A phenylalanine at the end of a helix, surrounded by leucines and bordered by arginines, marked the binding site on the target, the SMC-Scp complex subunit ScpB from Acidocella (possibly one domain of it). All structures and outcomes here came from a prediction model, and none from an assay.

Target sequence: MSETDQNQALRLAEAVVFAATQPVTPRVLANLLPEDADVDAVMAALAALYAPRGVNLVQVAGGWQFRTAPDIAPALRKVVELPRRLPRVAMETLAIVAYHQPVTRTEIEEIRGASLSQTTLDLLLENGLVTPKGRRETPGRPTLWGTTPAFLAQFGLNSLRDLPRREELLIDPSGPSTAAAPAEAGTSA

Starting minibinder, 64 residues: MKEELKKKLEAFAKKQGFPTDEFYVDENGKLRFPDDDDDDDDGLSANADIIIYKLYLFLYYRYI

Co-folded model of the target and the binder:
């Protein structure tokens, strides 16, 4: 692939990620870029171009997206208020679903120590952050809840593995035990 | 104690690269921010699962 073709591939990738409202998947890029383009190499080069800038190219939810640089983002949060800021109860519920999924409403209530209104679940559904993942085969066949790709995108995660592991959250920097984290990392992919 | 919970949350926030001076733990053991608009008493209680509070901070600062 010529240097002119590679430069054009970079410009196309940059433009599509800039214009997109959702993370741009490898499949979208493969369809847009020249047939012989190495998508991973193009996106790595693009990420390198943006690494020193206030906007960075990151992989989230299995695709690529521009996001504010981590060191600048807190300052911008105070200036740019998003209309989708969740109530505290919804954020707590979402945290529980993220770490305990697949999880039933009753299990969420047990972990919270309080009842969970349908309004809270409806809000998370409407924002596309949670979705039914089937039903538990127990009496009543309650709905199992889990997170969505939109959850990953909203929080800048490429996969659920990018969440802090439960064991890491239990262990303070000076904590007495670390055995759980290494074992879980080696169990499965 | 609430002081130890705050210190643990600050250590976690520092490790993650989040601000440590924007949140606090109130008298009821709930995680708060200076501009709390609405407060729902249905949140996690004083013996809060530190895991959920750390995750709340993680999500709060990545919510954009």
């Amino acid at each position: 692939m010529s240097e002119t073709d590679q430069n054009q591939a970079l410009r196309l990738a940059e433009a599509v990620v800039f214009a997109a409202t959702q993370p741009v998947t490898p499949r979208v890029l493969a369809n847009l870029l020249p047939e012989d383009a190495d998508v991973d190499a193009v996106m790595a080069a693009l990420a390198a171009l943006y690494a020193p800038r206030g906007v960075n190219l990151v992989q989230v939810a299995g695709g690529w997206q521009f996001r504010t640089a981590p060191d600048i983002a807190p300052a911008l949060r105070k200036v740019v208020e998003l209309p989708r800021r969740l109530p505290r109860v919804a954020m707590e519920t979402l945290a529980i679903v993220a770490y305990h999924q697949p999880v039933t409403r009753t299990e969420i209530e047990e972990i919270r120590g309080a009842s969970l209104s349908q309004t809270t679940l409806d809000l998370l559904l409407e924002n596309g952050l949670v979705t039914p993942k089937g039903r538990r085969e127990t009496p009543g066949r309650p709905t199992l809840w889990g997170t969505t790709p939109a959850f990953l995108a909203q929080f800048g995660l490429n996969s659920l593995r990018d969440l802090p592991r439960r064991e890491e959250l239990l262990i303070d920097p000076s904590g007495p035990s670390t055995a759980a984290a290494p074992a879980e990392a080696g169990t499965s992919a | 104690m609430k002081e130890e919970l705050k210190k643990k949350l600050e250590a976690f926030a520092k490790k993650q690269g989040f601000p440590t001076d924007e949140f606090y733990v109130d008298e009821n053991g709930k995680l708060r921010f200076p501009d709390d608009d609405d407060d729902d008493d249905d949140g996690l209680s004083a013996n809060a699962d530190i895991i959920i509070y750390k995750l709340y901070l993680f999500l709060y600062y990545r919510y954009i």

The binder's second helix initially lay against target A95, Y99, F155 and neighboring leucines, with its tail near target R77 and R85. Each trial made substitutions in the best binder so far, called the template, and was compared with it.

Trial 1 changed F to I at position 58 and R to I at position 62, and was predicted to impair binding. Binder F58 had rested against target L157, L163 and P164, while binder R62 hydrogen-bonded to the backbone of target F155 and G156. Isoleucine offers neither a broad ring nor a side-chain hydrogen-bond donor, but the model could not place the variant reliably, so neither loss could be singled out.

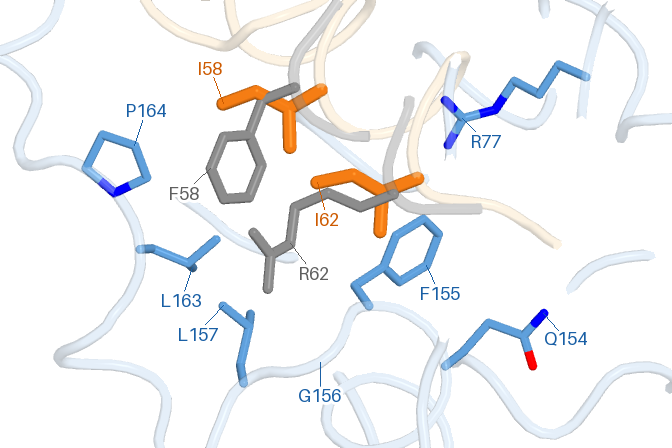
The substitutions F to I at 58 and R to I at 62 are shown near target F155, L157, L163 and P164, with old side chains gray, new ones orange and target residues blue. Dashes in these pictures mark polar contacts in a single prediction; only those that persist from model to model count as bonds in the text.

Trial 2, L to F at position 59 with Y to I at position 60, ranked worse. Binder L59 had fitted among target A95, F151 and F155, and binder Y60 had touched target R85 and hydrogen-bonded to R77. A ring may have crowded the first site, and isoleucine lacks tyrosine's hydroxyl, though no dependable complex emerged to test either idea.

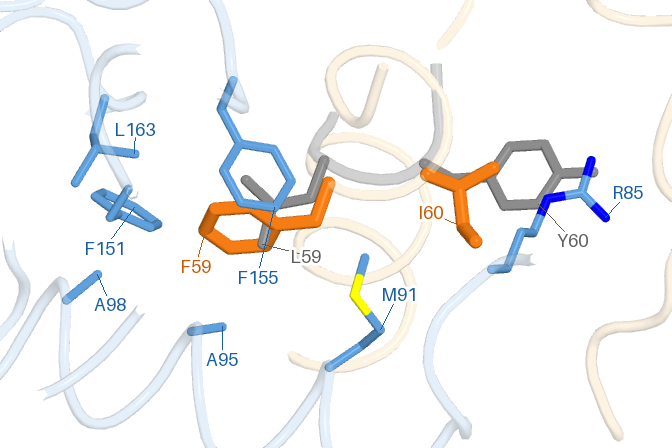
L to F at 59 and Y to I at 60 are shown with target R85, A95, F151 and F155.

In trial 3, L to W at position 31 and Y to K at position 56 made the design less likely to bind, by the model. The backbone of binder L31 had hydrogen-bonded to target R88, and binder Y56 had covered target R88, M91 and E92. Lysine might have been repelled by that arginine, but the variant's placement was uncertain.

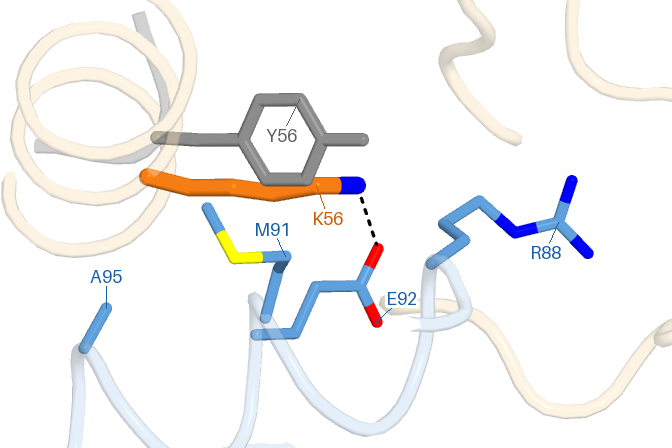
Y to K at 56 is shown with target R88, M91 and E92.

Trial 4 combined K to R at position 15 with Y to W at position 63. The calculation favored the pair, which entered the template. Unlike the lysine, binder R15 engaged the target, hydrogen-bonding to the backbone of E168 and I171. Binder W63 kept the tyrosine's contacts with target R84, R85, L86, Q154 and F155, moved its backbone-directed hydrogen bond from R84 to P83, and reached M91. The pose shifted, and binder L59 met target L94. Both the larger ring and the new hydrogen bonds could have contributed.

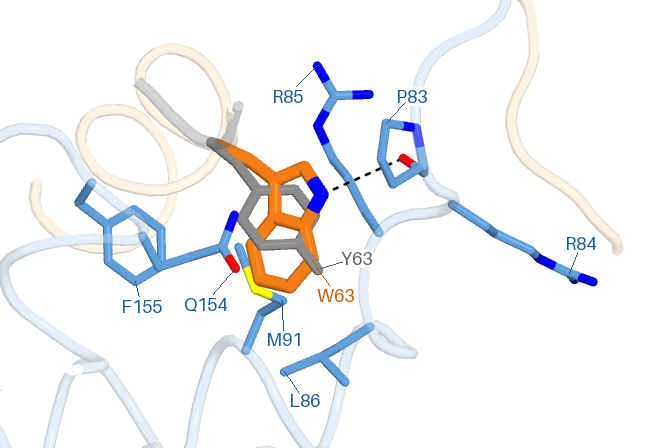
Y to W at 63 is shown with target P83, R85, L86, M91 and F155.

Trial 5 introduced L to R at position 31 and L to E at position 55, and was predicted to weaken binding greatly. Binder L55 had lain against target Y99 and L169, where a carboxylate would probably be costly to bury, and the new arginine risked repulsion from target R88. Without a trustworthy pose, both explanations remained conjecture.

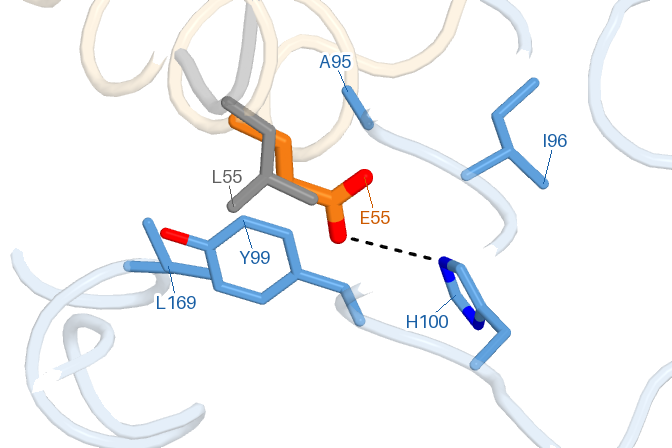
L to E at 55 is shown with target A95, Y99 and L169.

Trial 6 made the substitutions R to V at position 15, L to E at position 44 and F to D at position 58, which together ranked worse. The binder adopted a different pose. Its V15 lost the arginine's hydrogen bonds, and its E44 formed a salt bridge with target R88 instead of lying by E92 and R112. Binder D58 left the patch of target L157, L163 and P164 for R85 and M91, consistent with that oily patch being a poor home for a charge.

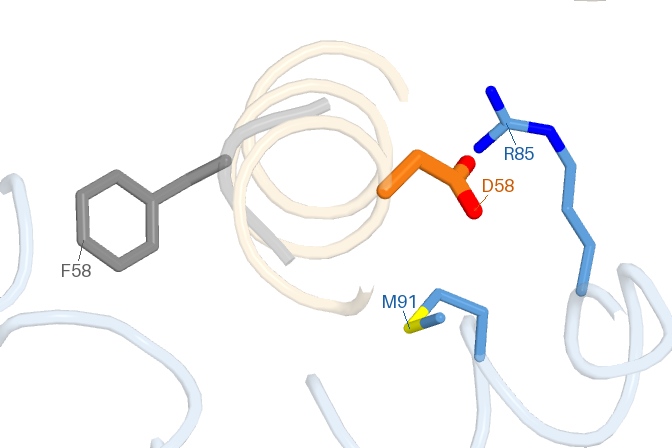
F to D at 58 is shown near target R85 and M91, with the old binder laid onto the new pose.

In trial 7, M to G at position 1 and I to Q at position 64 were predicted to improve binding, and both were kept. Binder position 1 had no lasting contact before or after. Binder Q64 preserved the backbone hydrogen bond to target Q154 and also touched R67. A polar terminus plausibly suited this polar rim, although the substitutions were not tested apart.

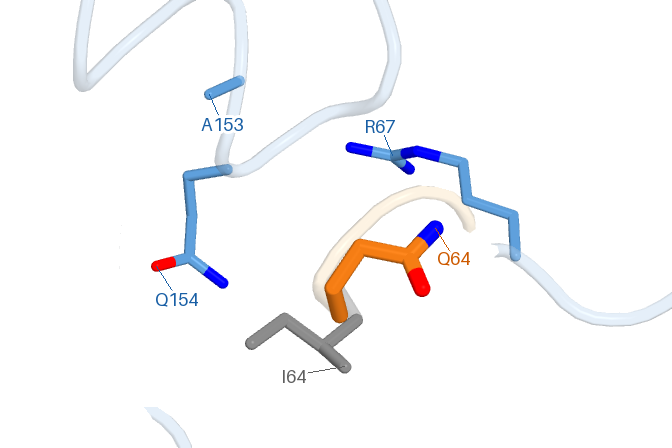
I to Q at 64 is shown with target R67 and Q154.

Trial 8 changed only Y to M at position 56. This design was more likely to bind, by the model, and became the template. Binder M56 stayed against target E92 but gave up the tyrosine's contacts with R88 and M91. Target R88 also lost its hydrogen bond to binder L31 and its salt bridge to binder D36, which now simply leaned on it. The contacts did not explain the gain, though a slimmer, flexible side chain may have fitted more easily.

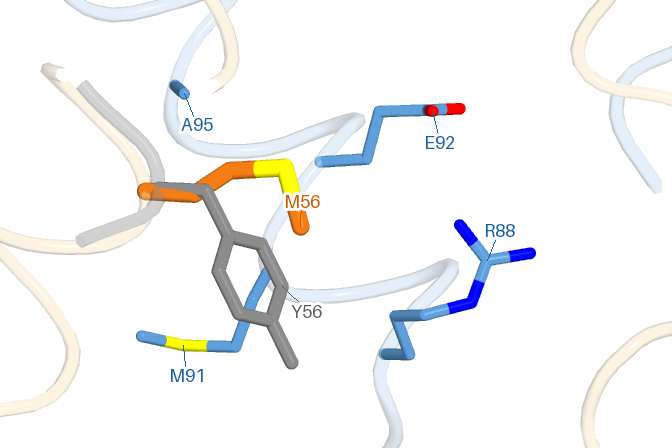
Y to M at 56 is shown with target R88, M91 and E92.

Trial 9, D to S at position 40, left predicted binding about the same, and the template stood. Binder D40 had hydrogen-bonded to the backbone of target R88, whereas the serine merely grazed V89. Backbone hydrogen bonds from binder Y60 and Y61 to target R85 and R77 also disappeared, suggesting that these peripheral links mattered little.

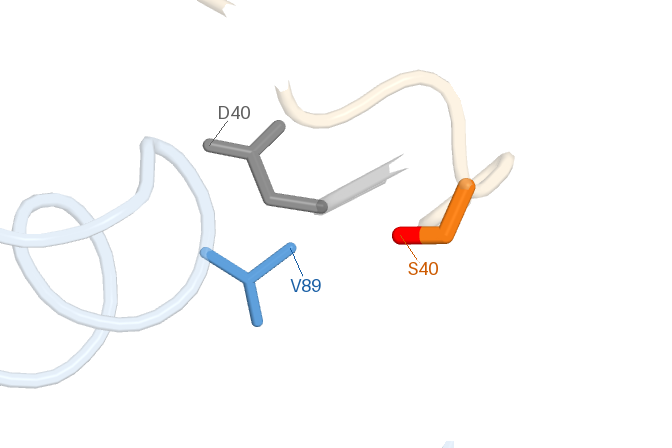
D to S at 40 is shown near target V89, with the old binder laid onto the new pose.

Trial 10 paired R to H at position 32 with L to F at position 55, and was disfavored by the calculation. Binder H32 drew away from target R88, relieving a close approach of like charges. Binder F55 retained the leucine's contacts with target A95 and Y99 and added A98, L163 and P164. Wider contact was therefore no guarantee of a better design; the ring may have been too bulky, or the lost arginine may have mattered.

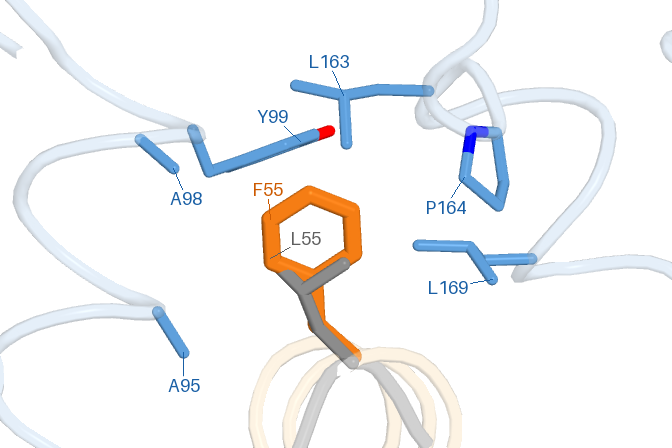
L to F at 55 is shown with target A95, A98, Y99, L163 and P164.

Trial 11 brought D to E at position 35, D to P at position 40 and F to Y at position 58. It ranked about level with the template and was not adopted. Binder position 35 lost its salt bridge to target R85 and position 40 its hydrogen bond to R88, while binder E22 and D42 gained salt bridges to target R77 and R88. Binder Y58 still covered target L157, L163 and P164, adding a hydrogen bond to the D162 backbone. Either aromatic ring thus appeared acceptable there.

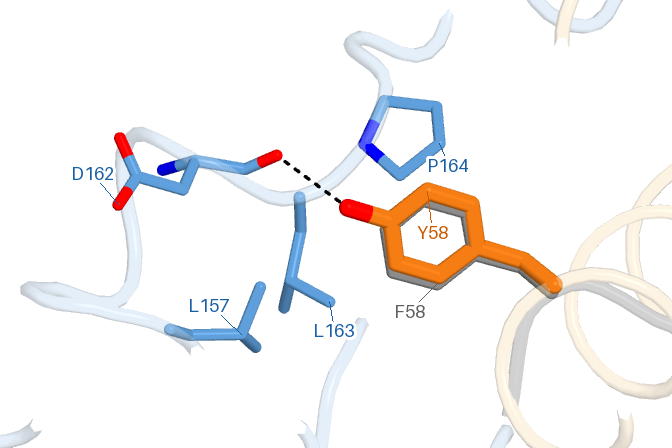
F to Y at 58 is shown with target L157, D162, L163 and P164.

In trial 12, D to P at position 49, I to Y at position 51 and R to N at position 62 were predicted to strengthen binding, and all were carried forward. Binder P49 met target I111, where the aspartate had made no regular contact. Binder Y51 kept the isoleucine's contacts with target Y99, L169 and L170 and hydrogen-bonded to H100, a good match for a nonpolar surface with a polar edge. Binder N62 remained against target F155 without the arginine's hydrogen bonds, which were evidently dispensable in this combination. The credit could not be divided.

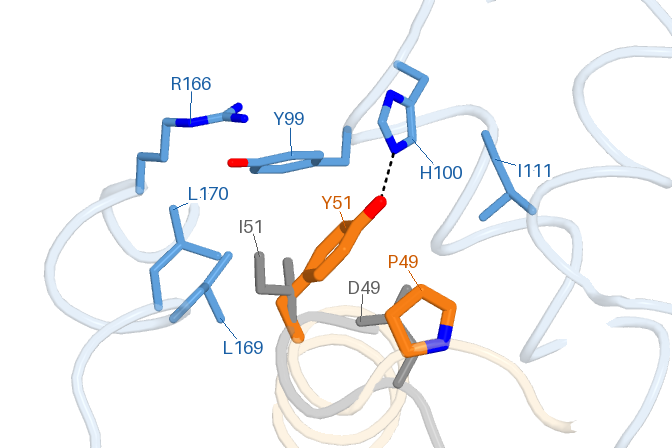
D to P at 49 and I to Y at 51 are shown with target Y99, H100, I111, L169 and L170.

Trial 13, M to Y at position 56 with Y to F at position 61, ranked far worse. The restored binder Y56 again spread over target R88, M91 and E92, but the backbone hydrogen bond between binder A46 and target G113 vanished. Binder position 61 lost only a faint contact with target R77. This agreed with the preference for methionine in trial 8, although the missing hydroxyl at 61 could have contributed.

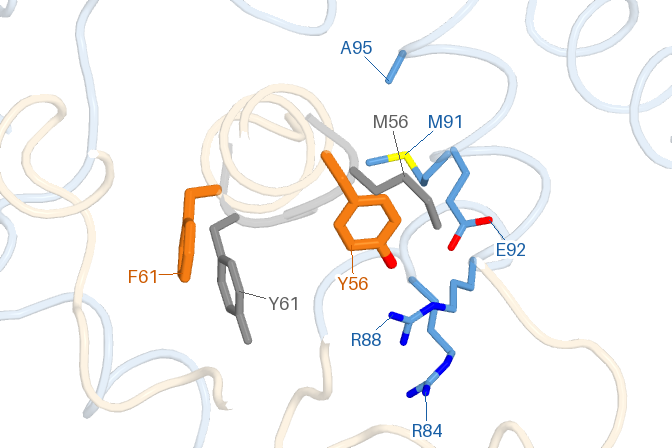
M to Y at 56 and Y to F at 61 are shown with target R88, M91 and E92.

Trial 14 changed E to G at position 22, Y to R at position 51 and K to R at position 54, and was strongly disfavored by the calculation. Binder position 22 stayed clear of the target. Binder R54 kept its hydrogen bond to the target L169 backbone and gained a salt bridge with D172. Binder R51, however, lost the bond to target H100 and put a charge beside L169 and L170, a plausible source of the penalty. The link from binder A46 to target G113 was lost again.

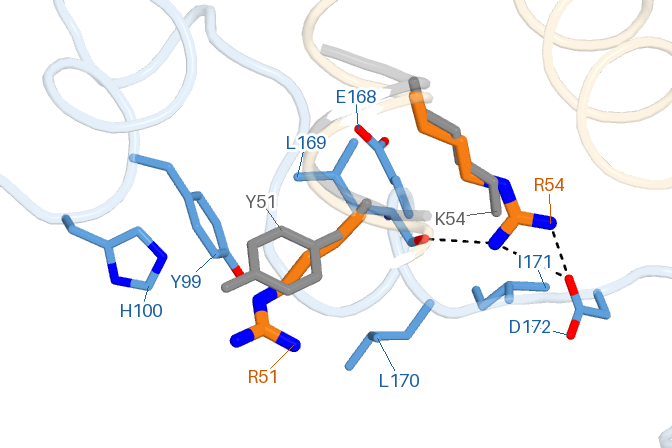
Y to R at 51 and K to R at 54 are shown with target Y99, H100, L169, L170 and D172.

In trial 15, Q to F at position 16, D to G at position 21 and L to H at position 31 made the design much less likely to bind, by the model. Binder Q16 and L31 had only brushed target E168 and R88, and binder D21 had no persistent partner, so the old contacts offered little explanation. The variant could not be positioned with confidence, as with every design that replaced L31. That leucine may have supported the binder's own fold, but it was never changed alone.

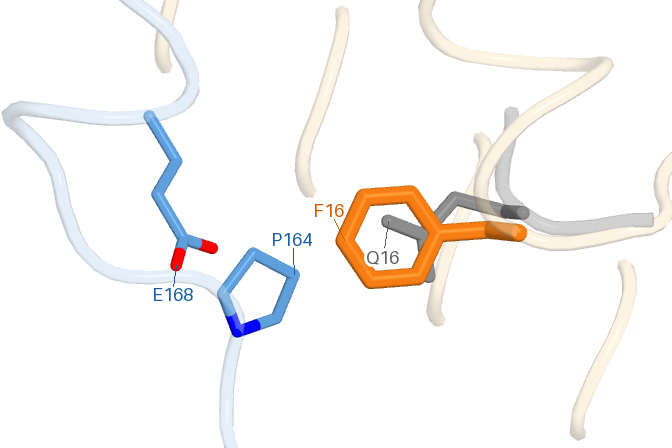
Q to F at 16 is shown with target P164 and E168.

The best design came from trial 12 and included the substitutions of trials 4, 7 and 8. It ranked far better than the start, with a confidently predicted interface.

Final sequence: GKEELKKKLEAFAKRQGFPTDEFYVDENGKLRFPDDDDDDDDGLSANAPIYIYKLMLFLYYNWQ

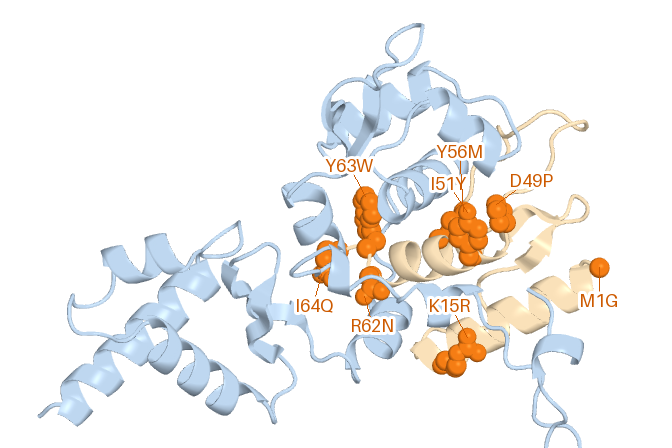
The whole final complex is shown with the target pale blue, the binder pale orange and side chains that differ from the start as orange spheres.

Overall, the predictions favored a binder helix with a largely nonpolar face: tyrosine at 51 beside target Y99 and H100, isoleucine at 52 against I96 and I111, leucines at 55 and 59 around A95, and an aromatic ring at 58 over L157, L163 and P164. Methionine was preferred to tyrosine at binder position 56, beside target E92. The favored designs also carried proline at 49 against target I111, tryptophan at 63 by L86 and F155, and polar residues at 62 and 64, while acidic binder loop residues faced target R88 and R112. The calculation disfavored designs with charges at binder positions 51, 55 or 58, phenylalanine at 55 or 59, or a replacement for L31, although each of these was tested alongside other substitutions.